The starting design is an 86-residue helical minibinder aimed at the phage tail assembly chaperone-like domain-containing protein of Thalassomonas actiniarum.

Target: MAFLSEILQEEINPDLIKLQCENFEQVRICREPLLAEADCLINKALDIGADTAEYRTYRQALRDITSVYNDAKTVIWPSKPM

Starting design: SSEARMQRLKKKIATKYAKFATKLLKVIASMPESKELRRLRSAIRRFRSRLIKLGKGEISVKEVISAFQELLARAKEWDAYILANQ

The two are predicted to dock like this:
């Protein structure tokens, strides 16, 4: 028997996270703050002389979402590097 | 405007999960009363209320997420209660 808490997490939680992402217009809206954060992480890494390669890869993956996916509902959002 | 499009999406999601909450309330309506059931029912109603307000543009997604987290906590208590009584 399925637990209610698992049903709620599987049914509702993903939609709450992706609240604005049923089409690519909404994907672009959700992406904007992630791109801003990625730029900030790159700038901080540059300030301390750290490697930026993972952050730049993350930023490029974000930029590429709209060309890689043909259905906004199936977008798997890139994971932010540490 | 992008604000209008965002509000329309919020209303669509709110409607979907308010209906889900209503269906869940119907499913549990016939179950024997318990402290766990009362707390679960109250959390479902609060979550549904927040969804309705989100659809009207009256509150933020953050408030809906907060109500969802309370609901999830009550659901975990309910799951434990049901397991202990099987």
């Amino acid at each position: 028997m399925a637990f209610l808490s698992e049903i709620l997490q599987e049914e509702i939680n993903p939609d709450l996270i992706k609240l604005q992402c049923e089409n690519f217009e909404q994907v672009r809206i959700c992406r904007e703050p992630l791109l801003a954060e990625a730029d900030c992480l790159i700038n901080k890494a540059l300030d301390i002389g750290a490697d930026t390669a993972e952050y730049r890869t993350y930023r490029q993956a974000l930029r590429d979402i709209t060309s890689v996916y043909n259905d906004a509902k199936t977008v798997i959002w890139p994971s932010k590097p540490m | 405007s992008s604000e209008a499009r965002m509000q329309r999406l919020k209303k669509k999601i709110a409607t979907k999960y308010a209906k889900f909450a209503t269906k869940l309330l119907k499913v549990i309506a016939s179950m024997p009363e318990s402290k766990e059931l009362r707390r679960l029912r109250s959390a479902i109603r609060r979550f549904r209320s927040r969804l309705i307000k989100l659809g009207k543009g009256e509150i933020s997604v953050k408030e809906v997420i907060s109500a969802f987290q309370e609901l999830l906590a009550r659901a975990k208590e309910w799951d434990a209660y049901i397991l202990a009584n099987q």

The binder's first and third helices make most of the contacts. Its Phe20 and Phe68 lie against the target's Leu8 and Ile12, its Lys16 and Tyr17 engage the target's Asp15, and its Asp79 hydrogen-bonds to the target's Leu4 and Ser5. All structures and binding effects here are computed, not measured. Each step makes replacements in the binder and is compared with the parent sequence, the best design so far.

Q: What do Phe20→His + Leu71→Arg + Leu72→Met do to binding?

A: They reduce predicted binding, and no reliable pose emerges. In the parent, Phe20 and Leu71 cover the target's Leu8, and Leu72 touches its Ser5. Polar histidine and charged arginine probably make poor partners for that leucine.

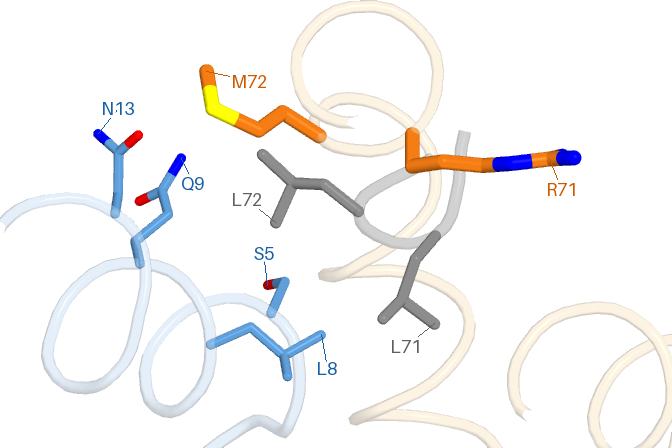
Leu72→Met and Leu71→Arg overlaid on the parent's pose near the target's Ser5, Leu8, Gln9 and Asn13, with old side chains gray, new ones orange and target residues blue. Dashes in these pictures mark polar contacts in a single prediction; the text goes by what most predictions agree on, which may be fewer bonds.

Q: Does Ile44→Val + Ile65→Val gain or lose affinity?

A: It gains predicted affinity and becomes the parent. Neither isoleucine has a lasting target contact. Val44 still has none, but Val65, on the third helix, meets the target's Gln20. The shorter side chain may seat better, though the two replacements are not tested apart.

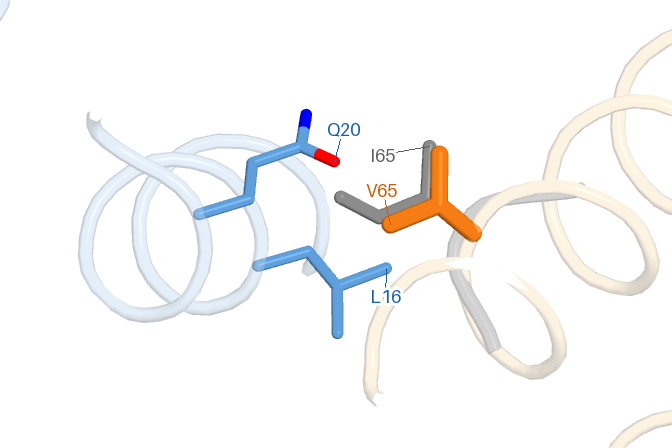
Ile65→Val beside the target's Leu16 and Gln20.

Q: Is Phe68→Val + Ala75→Ser an improvement?

A: No, a predicted regression, with an uncertain pose. Phe68 spans the target's Leu8, Ile12, Asn13 and Leu16, a stretch probably too broad for valine. Serine also brings a hydroxyl to where Ala75 rests against the target's Leu4 and Ser5.

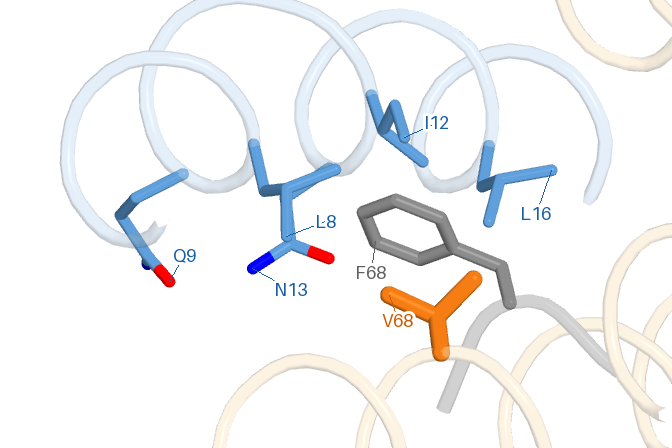
Phe68→Val among the target's Leu8, Gln9, Ile12, Asn13 and Leu16.

Q: Would you call Ile13→Ala + Leu54→Gly a gain or a loss?

A: Seemingly a loss in predicted binding, and the model cannot place the binder firmly. Ile13 lies against the target's Asp15 and Leu19, and Leu54 grazes that same leucine. Both replacements remove nonpolar surface, and glycine may also loosen the second helix.

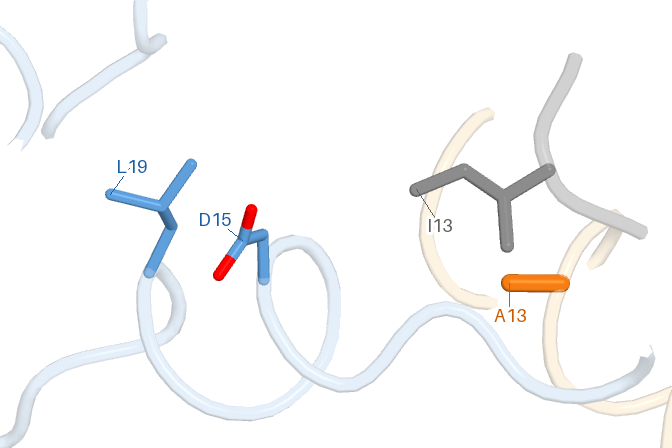
Ile13→Ala near the target's Asp15 and Leu19.

Q: If we keep only improvements, does Val65→Thr + Phe68→Tyr + Ala75→Tyr qualify?

A: It doesn't; predicted binding falls sharply, leaving no dependable pose. Hydroxyls arrive at Val65, beside the target's Gln20, and at Phe68, on its largely nonpolar central patch. A bulky ring at position 75 could also crowd the target's Leu4 and Ser5.

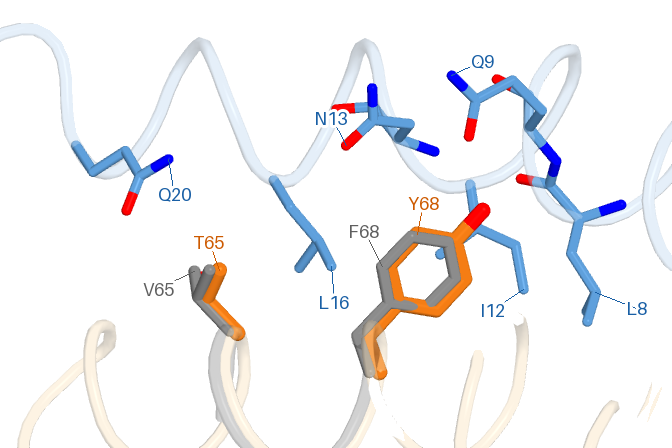
Phe68→Tyr and Val65→Thr overlaid near the target's Leu8, Ile12, Leu16 and Gln20.

Q: If we introduce Tyr17→Leu + Leu54→Phe, does binding go down?

A: No, predicted binding holds about steady, and the parent stays. Leu17 gives up tyrosine's hydrogen bonds to the target's Glu11 backbone and Asp15 but still touches its Ile12 and Asp15. Phe54 meets the target's Leu19 more fully, while the binder's Leu9 loses it. These changes may offset one another.

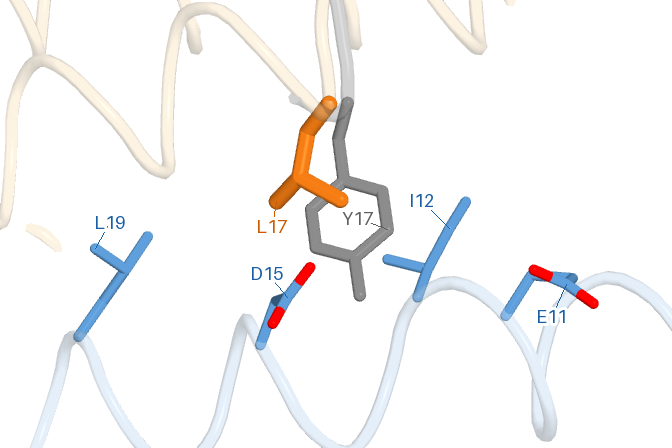
Tyr17→Leu beside the target's Glu11, Ile12, Asp15 and Leu19.

Q: What is the consequence of Leu9→Ala + Tyr17→Leu + Arg74→Lys?

A: Greatly enhanced binding is predicted, and this becomes the parent. Position 9 trades the target's Leu19 for its Thr74, while the binder's Arg5 and Lys12 reach the target's Thr74 and Ile76. Perhaps the small alanine lets the first helix approach that region. Leu17 again packs without hydrogen bonds, and position 74 stays clear of the target. No replacement can take sole credit.

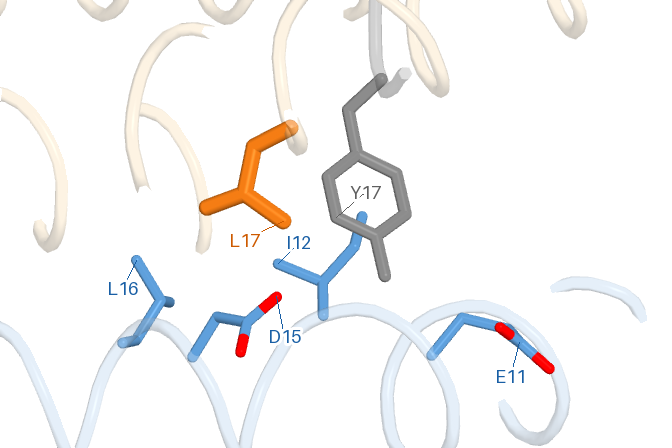
Tyr17→Leu near the target's Glu11, Ile12, Asp15 and Leu16.

Q: Is affinity lost or gained with Ile13→Lys + Leu17→Thr?

A: Much predicted affinity is lost, and the pose is unresolved. Ile13 touches the target's Asp15, Lys18 and Leu19, and Leu17 its Ile12 and Asp15. Although lysine could pair with the aspartate, losing both hydrophobic side chains probably matters more.

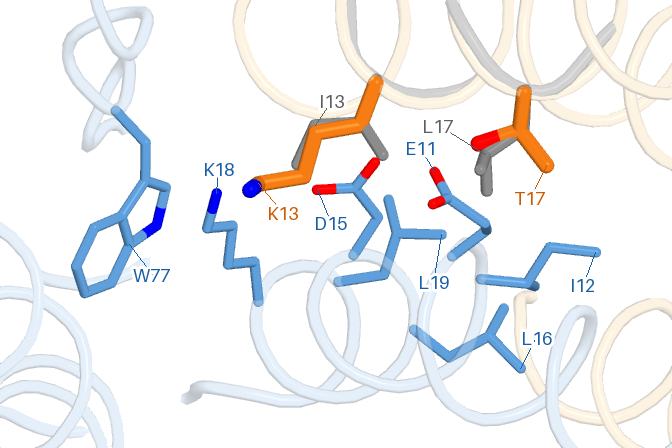
Ile13→Lys and Leu17→Thr overlaid near the target's Ile12, Asp15, Lys18 and Leu19.

Q: Does Ile13→Gly + Phe47→Tyr + Asp79→Ala improve binding?

A: No, it is a large predicted regression without a trustworthy pose. Glycine removes the Ile13 side chain, and tyrosine adds a hydroxyl near the target's Ile12. Alanine cannot reproduce Asp79's hydrogen bonds to the target's Leu4 and Ser5 backbone, where a carboxylate suits the exposed amides at the start of a helix.

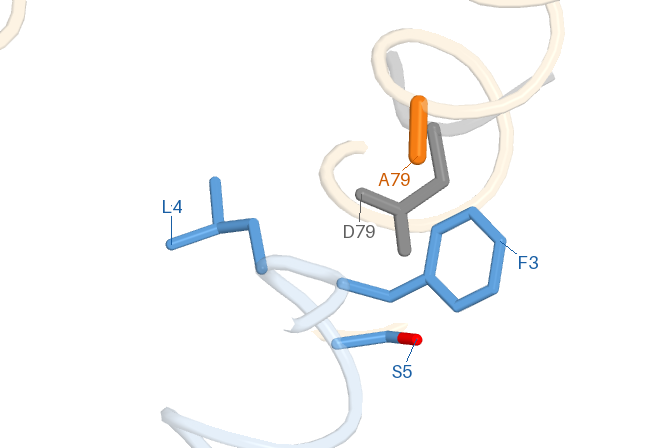
Asp79→Ala overlaid beside the target's Phe3, Leu4 and Ser5.

Q: Gain or loss, in your view, for Ser2→His + Phe20→Tyr + Phe47→Leu?

A: Seemingly a heavy loss in predicted binding. His2 exchanges a hydrogen bond to the target's Asp71 for contact with its Thr74. Tyr20 keeps the target's Glu11 and Ile12 but loses Leu8, and the binder's Leu47 only brushes Ile12. Thinner coverage of this hydrophobic patch is a plausible cause.

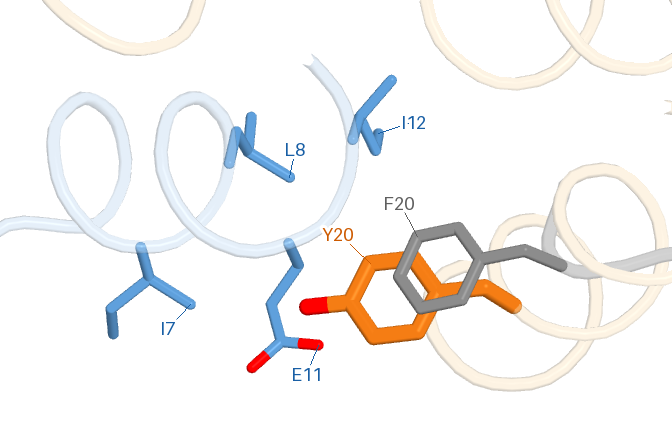
Phe20→Tyr among the target's Ile7, Leu8, Glu11 and Ile12.

Q: Does Lys12→Met + Lys76→Asn earn a place by raising binding?

A: It doesn't; predicted binding is essentially flat, so the parent stays. Methionine touches the target's Ile76 as lysine does. Asn76 turns a glancing contact with the target's Ser5 into a hydrogen bond, which may be worth little more than a bond to water.

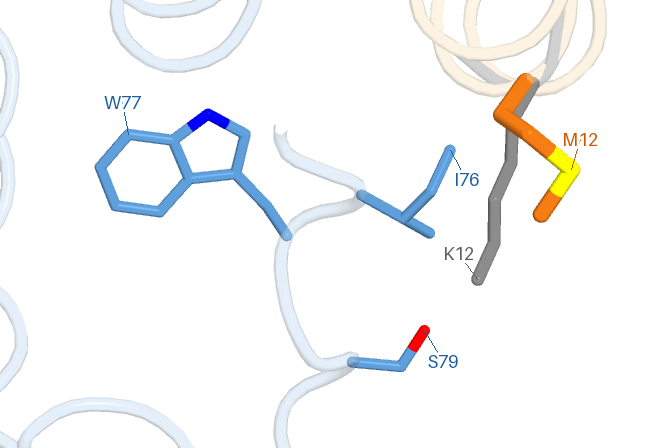
Lys12→Met near the target's Ile76, Trp77 and Ser79.

Q: Suppose we make Lys10→Phe + Lys23→Ala + Phe47→Met; does binding drop?

A: No, predicted binding rises greatly, giving a new parent. Phe10 takes over lysine's contact with the target's Leu19, plausibly a better hydrophobic match. Met47 leaves the target's Ile12, and position 23 remains out of contact.

The pose also shifts. The binder's N-terminal end loses the target's Asp71, Lys73 and Thr74, while its Lys12 forms a salt bridge with the target's Asp15 and its Lys16 bonds to the target's Glu11 backbone. The gain may owe much to this reseating.

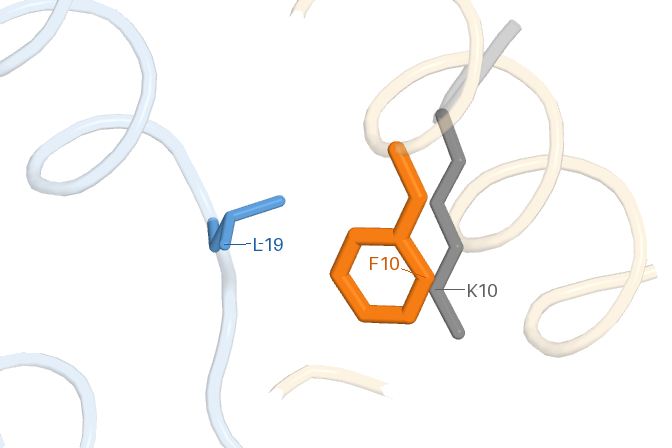
Lys10→Phe beside the target's Leu19.

Q: How would you summarise the effect of Leu17→Phe + Phe20→Lys + Val65→Ile?

A: Greatly reduced binding is predicted, with no clear pose. Lysine puts a charge where Phe20 now covers the target's Leu4 and Leu8. Larger side chains may also fit badly where Leu17 meets the target's Ile12 and Val65 meets its Ile29 and Pro33.

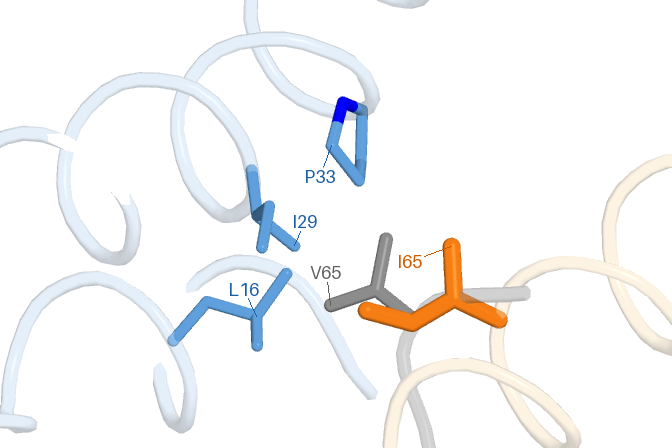
Val65→Ile overlaid near the target's Leu16, Ile29 and Pro33.

Q: Which way does affinity move with Ala75→His + Asp79→Tyr?

A: The variant loses a great deal of predicted affinity. His75 keeps the target's Leu4 but not Ser5, and Tyr79 touches its Phe3 without aspartate's hydrogen bonds. The binder moves, and its Phe10 leaves the target's Leu19. Added bulk and lost bonds probably unseat it together.

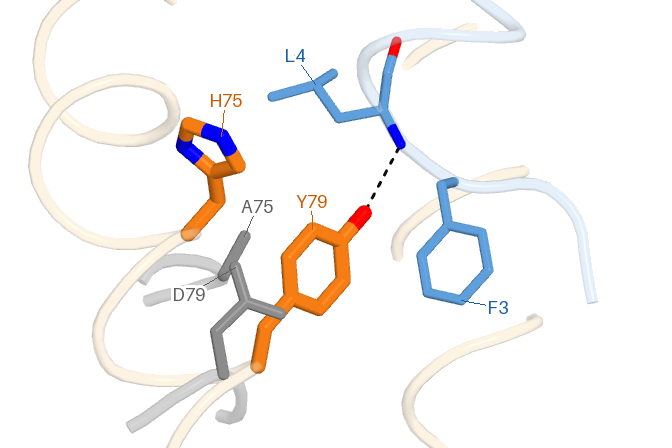
Asp79→Tyr and Ala75→His beside the target's Phe3 and Leu4.

Q: Does Lys12→Leu + Leu71→Lys + Ala75→Asp represent an improvement?

A: No, a steep predicted regression, and the pose is doubtful. Leucine cannot keep Lys12's salt bridge to the target's Asp15. The other replacements bring charges toward the target's Leu8 and Leu4, where shedding water is likely to be costly.

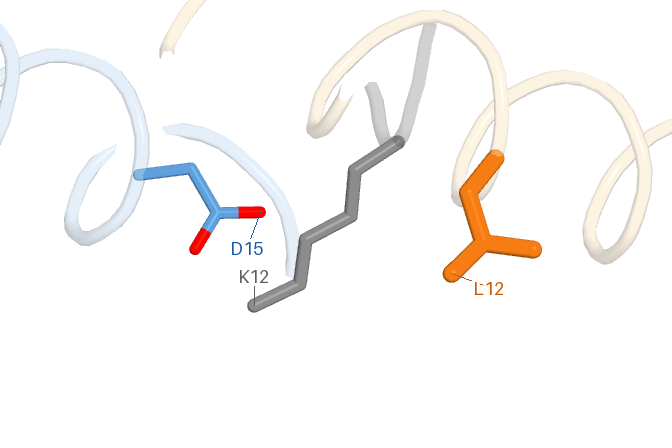
Lys12→Leu overlaid beside the target's Asp15.

Q: Is Leu17→Tyr + Phe20→His + Gln69→Phe a gain or a loss?

A: Seemingly a large loss in predicted binding, with no settled pose. Histidine again offers the target's Leu4 and Leu8 a more polar ring than Phe20. New rings at position 17, by the target's Ile12, and position 69, by its Pro33, may add crowding.

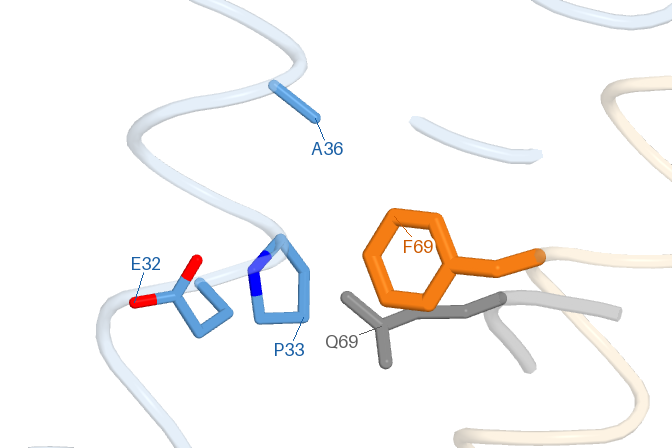
Gln69→Phe overlaid near the target's Glu32, Pro33 and Ala36.

Q: With room only for better binders, do we keep Lys16→Arg + Val61→Met?

A: We don't; predicted binding is about level. Arg16 preserves the salt bridge to the target's Asp15 but drops its Glu11 and Ile12. The longer Met61 adds the target's Cys30 to Gln26 and Ile29, perhaps making up the difference.

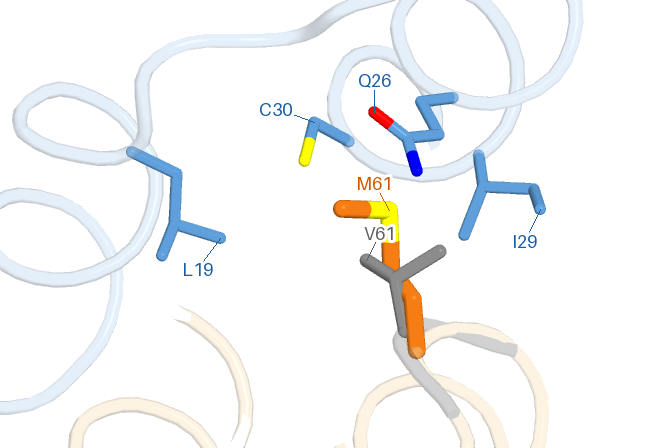
Val61→Met among the target's Leu19, Gln26, Ile29 and Cys30.

Q: If we try Leu17→Tyr + Val44→Thr + Val65→Ile, does binding fall?

A: Yes, predicted binding drops steeply. Tyr17 still touches the target's Ile12, Thr44 makes no lasting contact, and Ile65 adds the target's Leu16 and Cys30. Yet the binder's Lys12 loses its salt bridge and its Lys16 loses the backbone hydrogen bond. The extra bulk may disturb the first helix's seating.

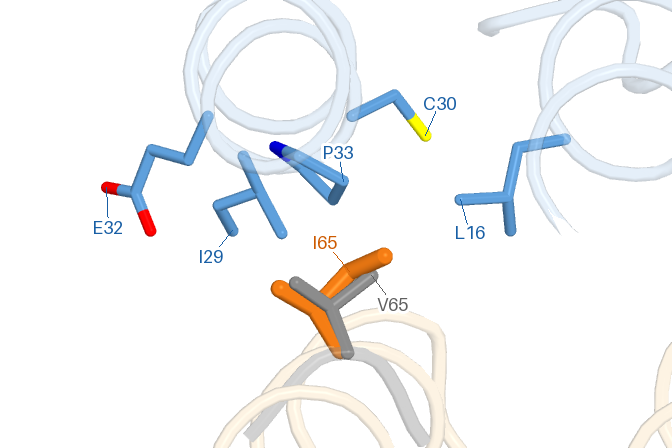
Val65→Ile among the target's Leu16, Ile29, Cys30, Glu32 and Pro33.

The best design overall comes from the twelfth step. It carries Leu9→Ala + Lys10→Phe + Tyr17→Leu + Lys23→Ala + Ile44→Val + Phe47→Met + Ile65→Val + Arg74→Lys, and is predicted to bind far better than the start, with a confidently modelled interface.

Final design: SSEARMQRAFKKIATKLAKFATALLKVIASMPESKELRRLRSAVRRMRSRLIKLGKGEISVKEVVSAFQELLAKAKEWDAYILANQ

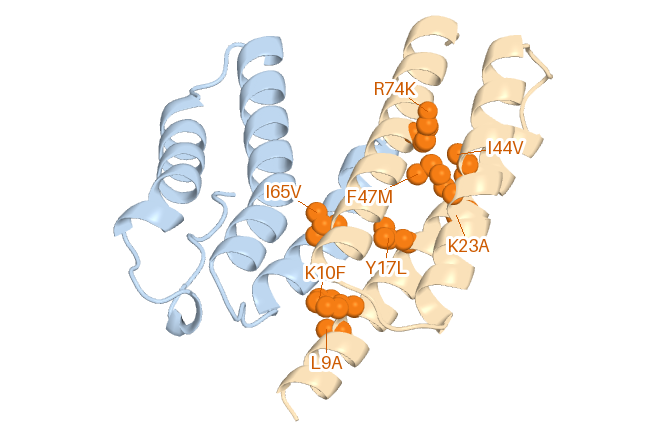
The final complex, with the target pale blue, the binder pale orange and side chains that differ from the start as orange spheres.

What does this target want? Since replacements always come in groups, preferences at single positions are inferences. The predictions favor hydrophobic cover for the target's Leu4, Leu8, Ile12 and Leu16, supplied by the binder's Phe20, Phe68, Leu71, Ile13 and Leu17. They also favor the binder's Phe10 against the target's Leu19 and its compact Val65 against the target's Ile29 and Pro33.

Around this core, they favor positive side chains at binder positions 12 and 16 for the target's Asp15, a small alanine at 75, and aspartate at 79 to bond with the backbone of the target's Leu4 and Ser5. They disfavor polar or charged side chains at binder positions 20, 68 and 71, shrinking Ile13, and enlarging Ala75, Leu17 or Val65 in the final arrangement.